Minibinder mutants against an Azospirillum ribbon-helix-helix protein

The target is a ribbon-helix-helix domain-containing protein from Azospirillum.

Target sequence: MKRRSLMINGRRVTLRMEKEIWQAVDDVARRRCMTVSDLVSEADRSRGNDSLTAAVRVGVVDYYRRLVDNLDRYGMTRAVLSKPFECRKTVSTEHTTLQ

Starting binder sequence: MSLENLMAKRLLDNVLLYRREAAKALKRYGKGASRADKRRARRLIRQAKRLRRKIKKVGKKPRIPIDDLFALFDEVGPFMDEAEAIVLKLQAAA

The two are predicted to dock like this:
Amino acid sequence: MKRRSLMINGRRVTLRMEKEIWQAVDDVARRRCMTVSDLVSEADRSRGNDSLTAAVRVGVVDYYRRLVDNLDRYGMTRAVLSKPFECRKTVSTEHTTLQ
Amino acid sequence: MSLENLMAKRLLDNVLLYRREAAKALKRYGKGASRADKRRARRLIRQAKRLRRKIKKVGKKPRIPIDDLFALFDEVGPFMDEAEAIVLKLQAAA
């Protein structure tokens, strides 16, 4: 468990989460072009009765789920495009040279 | 090229492809189609033009927020579903 202190909606909060969860929080914040404090503040405003750490964990999982779903739809879209006019092999080479 | 830039490029490619297929289906099979189905196809072709502009605007950002791509996917997904449906309906009317 790793502790981090953040400014959340104008107050200082200390959160304890696993190193792997903090790595995911950092990555999601980067992809969303926001600070970790902004990301956690968003979770705080939307959490209702859940703990803040629970809301942050669920939020991170939700973002990765949505990313995966959109990437899968991207591949499914190519397959769908093949249907009306005959199936074509869809070999994507676009992403093998990136990152 | 980043993953975000690839996603934007892929969205653009798909919108252009589905617009092209809808236009081809309308041209080839429109004679046998209802007036309503032809209007639906033309409306989708115009929608594709608007989506192309939105995708290009997002893709010009030096750093594309993933939320912008999620919003585009939410618009492009239904467009592609509707374009496929009208292509199949136009083909069946032939």
């Amino acid at each position: 468990m790793k502790r981090r202190s953040l400014m959340i909606n104008g107050r200082r909060v200390t959160l304890r989460m696993e190193k792997e969860i903090w790595q995911a929080v950092d990555d999601v914040a980067r992809r969303r072009c926001m600070t970790v404090s902004d990301l956690v503040s968003e979770a705080d405003r939307s959490r209702g009765n859940d703990s803040l750490t629970a809301a942050v964990r669920v939020g991170v999982v939700d973002y990765y789920r949505r990313l995966v779903d959109n990437l899968d739809r991207y591949g499914m879209t190519r397959a769908v495009l093949s249907k009306p006019f005959e199936c074509r092999k869809t070999v994507s080479t676009e992403h093998t040279t990136l990152q | 090229m980043s993953l975000e830039n690839l996603m934007a490029k892929r969205l653009l490619d798909n919108v252009l492809l589905y617009r092209r297929e809808a236009a081809k289906a309308l041209k080839r099979y429109g004679k046998g189609a209802s007036r309503a189905d032809k209007r639906r196809a033309r409306r989708l072709i115009r929608q594709a033009k608007r989506l192309r502009r939105k995708i290009k605007k997002v893709g010009k950002k030096p750093r594309i927020p993933i939320d912008d791509l999620f919003a585009l996917f939410d618009e492009v997904g239904p467009f592609m579903d509707e374009a496929e449906a009208i292509v199949l309906k136009l083909q069946a009317a032939a």

All structures and binding effects here are model predictions, and experiments might show something different.

G77L may render the binder less potent at binding the target than the starting design. Binder Gly77, in helix 3, only grazes target Arg73, and with leucine there the model cannot place the binder reliably. The site may have little room for a side chain.

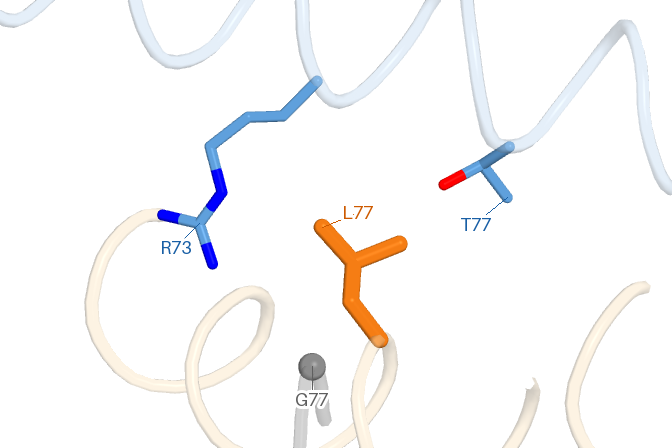
G77L beside target Arg73 and Thr77, with the old side chain gray, the new one orange and target residues blue. Dashes in these pictures mark polar contacts in a single prediction; some don't hold up in repeat predictions, and the text doesn't count them.

As far as predicted binding goes, R63I is neutral. Binder Arg63, in a loop, hydrogen-bonds to the backbone of target Arg30 and rests against target Cys33. Isoleucine loses the bond and just brushes Cys33. Binder Ile66 and Phe73 meanwhile pick up target Tyr63 and Met76, respectively, which may compensate. Arg63 stays.

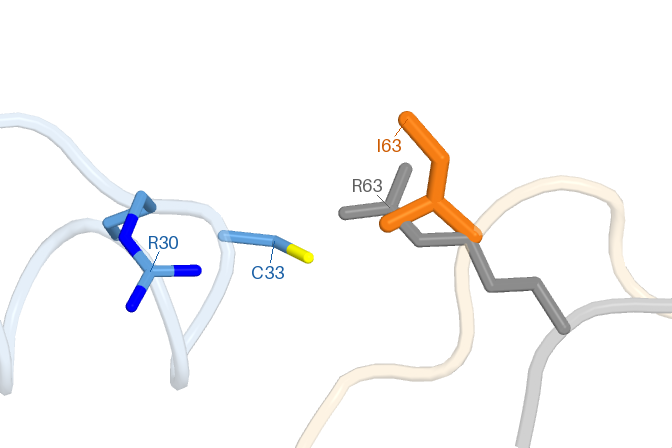
R63I with target Arg30 and Cys33.

With G77W, the modelled binder appears to bind the target less tightly. Glycine's light touch on target Arg73 again gives way to an uncertain complex. Two bulky replacements faring alike suggests crowding, and Gly77 is retained.

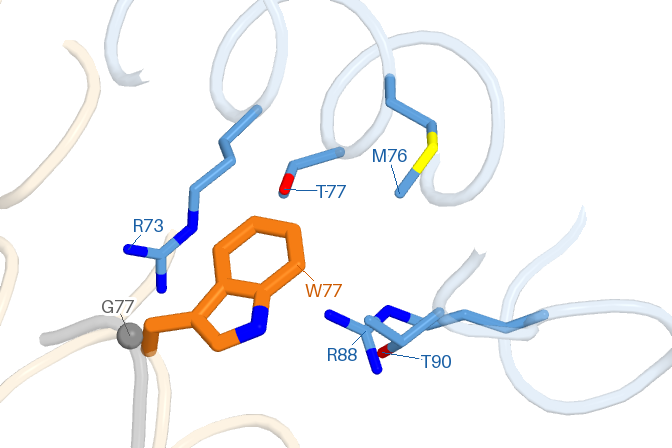
G77W among target residues including Arg73, Met76 and Thr77.

L17I is predicted to render the binder neither more nor less potent. Leucine and isoleucine at this helix 1 position both lie against target Leu81, a hydrophobic contact that seems indifferent to where the side chain branches. The starting design remains the running best.

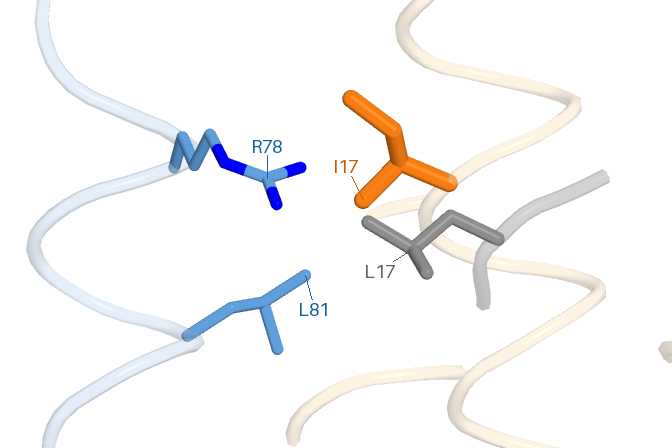
L17I with target Arg78 and Leu81.

Should R10E be made, recognition of the target is expected to deteriorate. Binder Arg10, in helix 1, skims target Tyr74 and Arg78, while the glutamate mutant has no dependable binding position. Negative charge may be unwelcome here, although those faint contacts do not show why. The mutation is dropped.

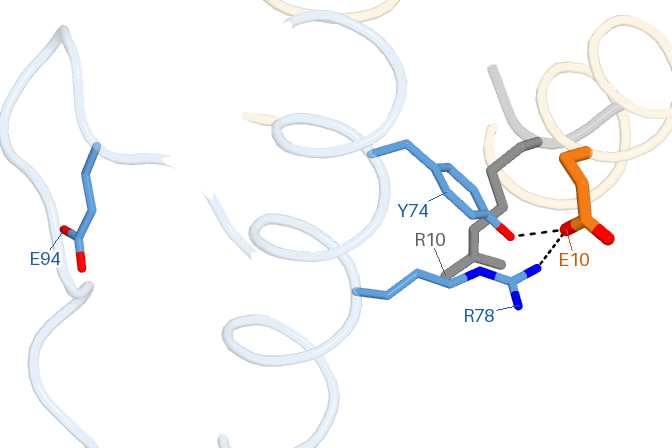
R10E with target Tyr74, Arg78 and Glu94.

For the I66E mutant, the computed verdict is an impaired binder. Binder Ile66, in helix 3, makes a backbone-to-backbone hydrogen bond with target Arg31 and leans on both Arg31 and Arg32. Glutamate might seem a natural partner for those arginines, yet the model finds no convincing complex. Partly burying a charge may cost too much, and Ile66 stays for now.

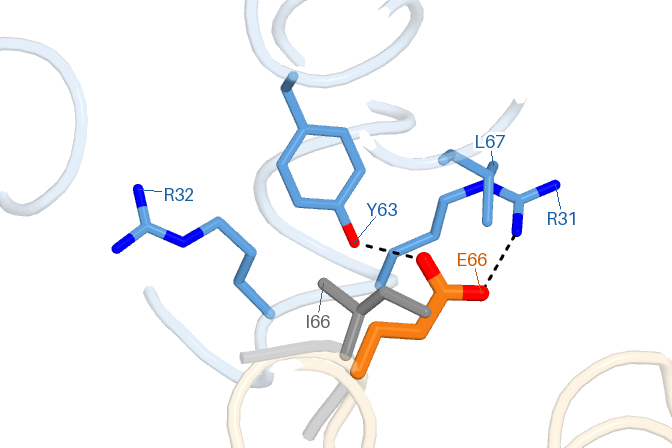
I66E with target Arg31, Arg32, Tyr63 and Leu67.

R10N may leave the binder about as potent as the running best. Asparagine gives up the marginal contact with target Tyr74 and keeps only a trace of the one with Arg78. Positive charge therefore seems dispensable at binder position 10, but removing it offers no gain, so the mutation is not kept.

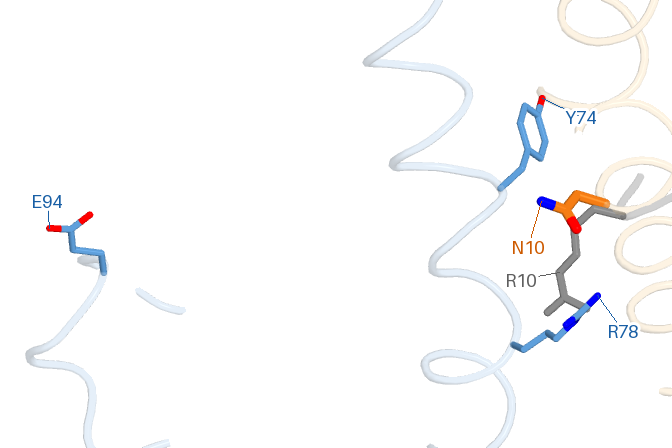
R10N with target Tyr74, Arg78 and Glu94.

For predicted binding, F73S is beneficial. Binder Phe73, in helix 3, presses its ring against target Asn70. Serine instead hydrogen-bonds to Asn70 and nestles against target Tyr74, while binder Met7 gains a contact with Asn70. A small hydroxyl probably suits the polar amide better than a ring does, and may let neighbors approach. This mutant becomes the running best.

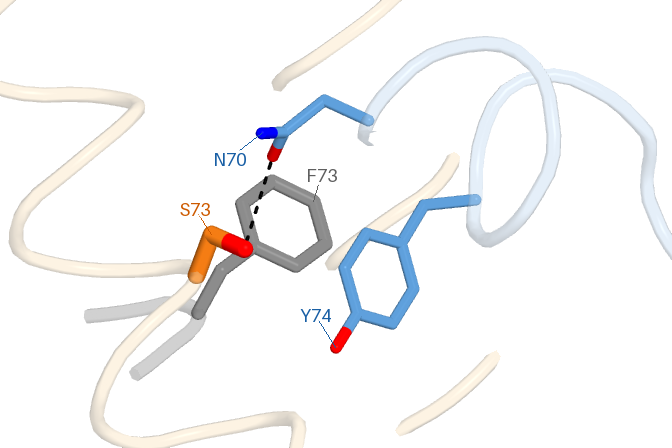
F73S with target Asn70 and Tyr74.

With P65V, the binder appears in the model to hold the target less tightly. Binder Pro65, in the loop before helix 3, sits against target Cys33. Valine keeps that contact and adds target Arg32, but the binder settles in a different position. Proline's rigidity may matter more than the extra contact, and Pro65 is retained.

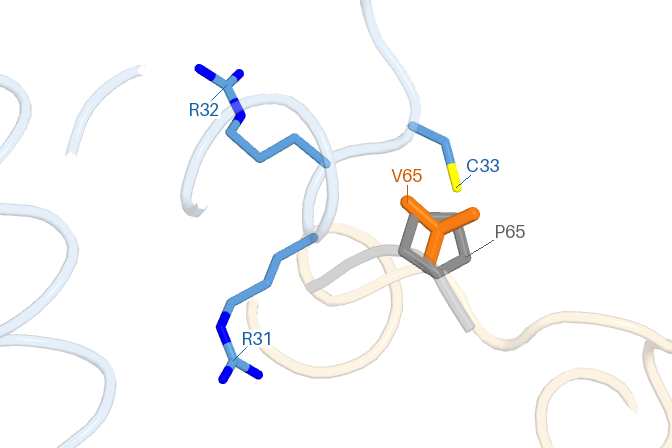
P65V with target Arg31, Arg32 and Cys33.

L69K renders the binder far less potent in the prediction. Binder Leu69, in helix 3, hardly reaches target Asn70, yet with lysine the model has no trustworthy placement for the binder. So slight a contact cannot explain the loss. Leucine may instead support the binder's own fold, and it stays.

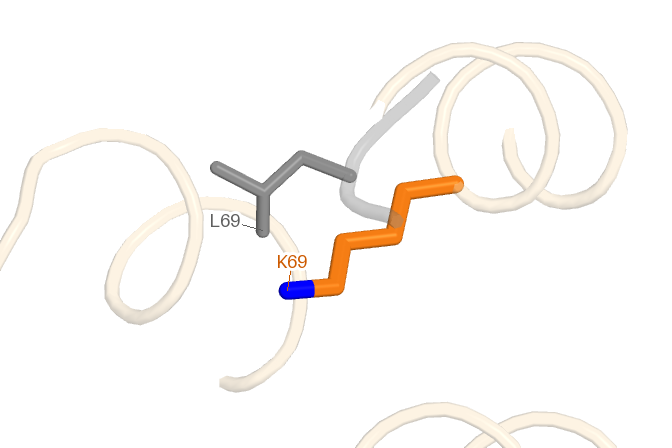
L69K, with no target residue near enough to be drawn.

Should R10A be made, predicted recognition of the target continues essentially unaltered. In the running best, binder Arg10 now lies along target Tyr74 and Gly75 and hydrogen-bonds to the Gly75 backbone. Alanine keeps only the Tyr74 contact, suggesting that the long side chain and its bond add little overall. The running best is unchanged.

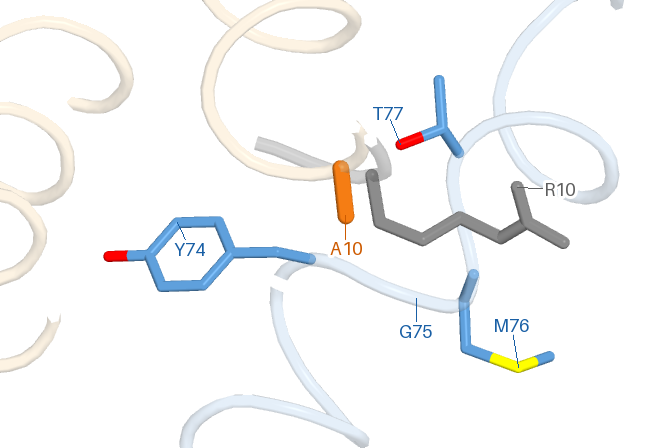
R10A with target Tyr74, Gly75, Met76 and Thr77.

For the R10K mutant, the predicted verdict is an equivalent binder. Lysine covers target Tyr74 and Gly75 as arginine does but lacks the hydrogen bond, and binder Leu17 loses its contact with target Leu81. Position 10 seems to accept neutral and positive residues of varied length. Arg10 stays.

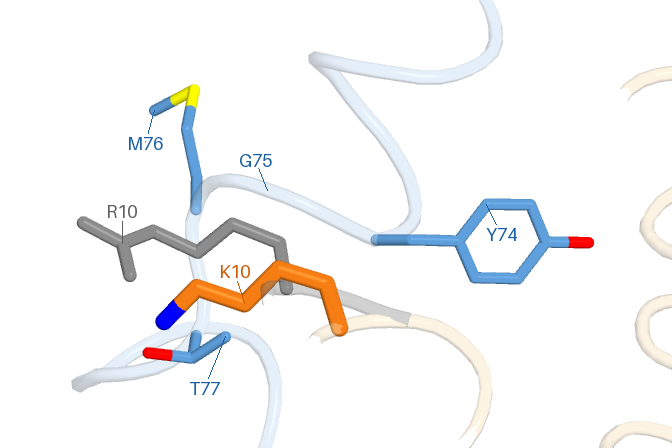
R10K with target Tyr74, Gly75, Met76 and Thr77.

L6F may render the binder more potent than the running best. Binder Leu6, in helix 1, has no consistent contact with the target, whereas phenylalanine reaches target Leu71. The larger ring plausibly covers hydrophobic surface that leucine misses. Binder Arg10 also gains a hydrogen bond to the backbone of target Tyr74. The running best becomes F73S+L6F.

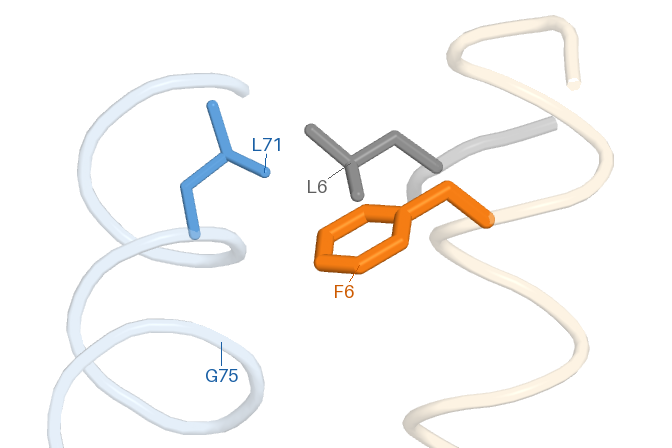
L6F with target Leu71 and Gly75.

As far as computed binding goes, L17I is neutral on this background. Both leucine and isoleucine make only glancing contact with target Leu81, so the swap has little to act on. Binder Leu17 is kept.

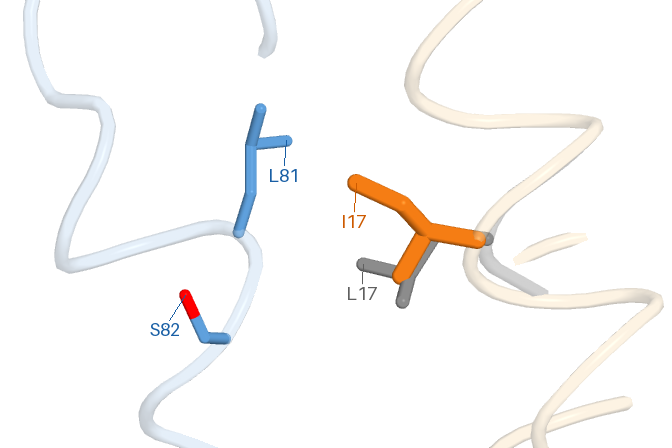
L17I with target Leu81 and Ser82.

With I66G, the modelled binder appears to bind the target more tightly. Binder Ile66 lies against target Arg31, Arg32 and Tyr63. Glycine gives up these side-chain contacts but keeps the backbone hydrogen bond to Arg31, and the binder repositions. Binder Glu4 now fits against target Arg31, and binder Met7 trades target Leu67 for Leu71 and Tyr74. Binder Asp67 no longer presses against target Arg32, nor binder Val76 against target Tyr74. Given the glutamate result, the backbone bond may be what counts here, with removal of the side chain allowing a better overall fit. I66G joins the running best.

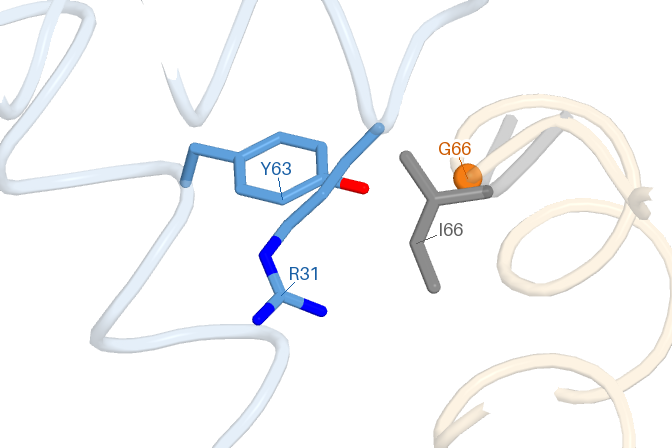
I66G with target Arg31 and Tyr63, the old binder superimposed on the new pose.

L17I, made on this running best, is predicted to render the binder neither more nor less potent. Binder Leu17 only skirts target Ala79, while isoleucine rests on target Leu81. That contact brings no evident gain, and the mutation is not carried forward.

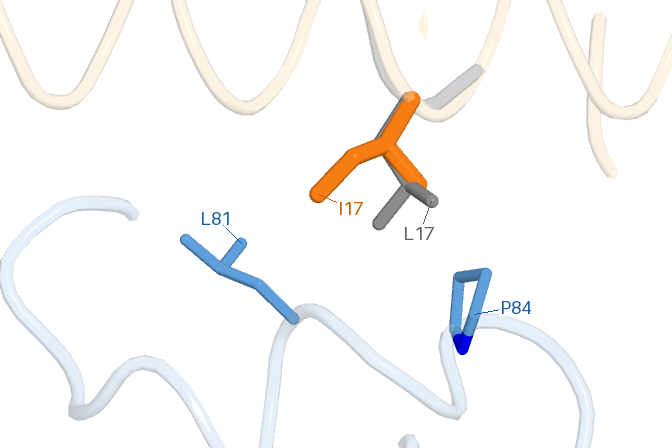
L17I with target Leu81 and Pro84, the old binder superimposed on the new pose.

The best design overall is L6F+I66G+F73S. It is predicted to bind far better than the starting design, and its interface is modelled with confidence.

Final binder sequence: MSLENFMAKRLLDNVLLYRREAAKALKRYGKGASRADKRRARRLIRQAKRLRRKIKKVGKKPRIPGDDLFALSDEVGPFMDEAEAIVLKLQAAA

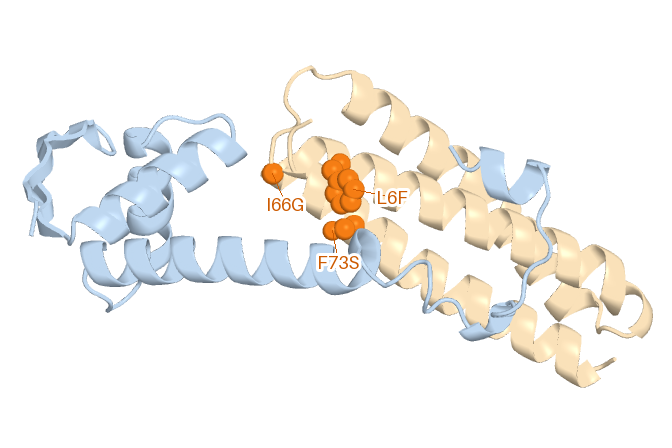
The final complex, with the target pale blue, the binder pale orange and side chains that differ from the start as orange spheres.

The predictions favor a binder that covers target Leu67, Leu71 and Tyr74 with hydrophobic side chains, supplied here by binder Leu3, Met7, Leu11, Phe70 and Met80. Binder Phe70 also contacts target Tyr63, Arg66 and Asn70, while binder Tyr18, Glu21 and Val87 meet target Phe85. Acidic residues pair with the target's arginines: binder Glu4 with Arg31, Asp67 with Arg32, Asp74 with Arg66 and Asp81 with Arg73. None of these binder positions is mutated, so their importance is inferred from the model's contacts.

Among the binder positions tested, the predictions favor phenylalanine at 6, though its contact with target Leu71 is not evident in the final model, and a small hydrogen-bonding side chain at 73, facing target Asn70. They also favor proline at 65 beside target Cys33, and glycine at 66 and 77, where the binder's backbone bonds to target Arg31 and to Arg73 and Tyr74, respectively. Position 10 tolerates arginine, lysine, asparagine or alanine, and isoleucine is acceptable at 17 and 63. The predictions argue against bulk at 77, valine at 65, lysine at 69, and glutamate at 10 or 66, even with target arginines nearby.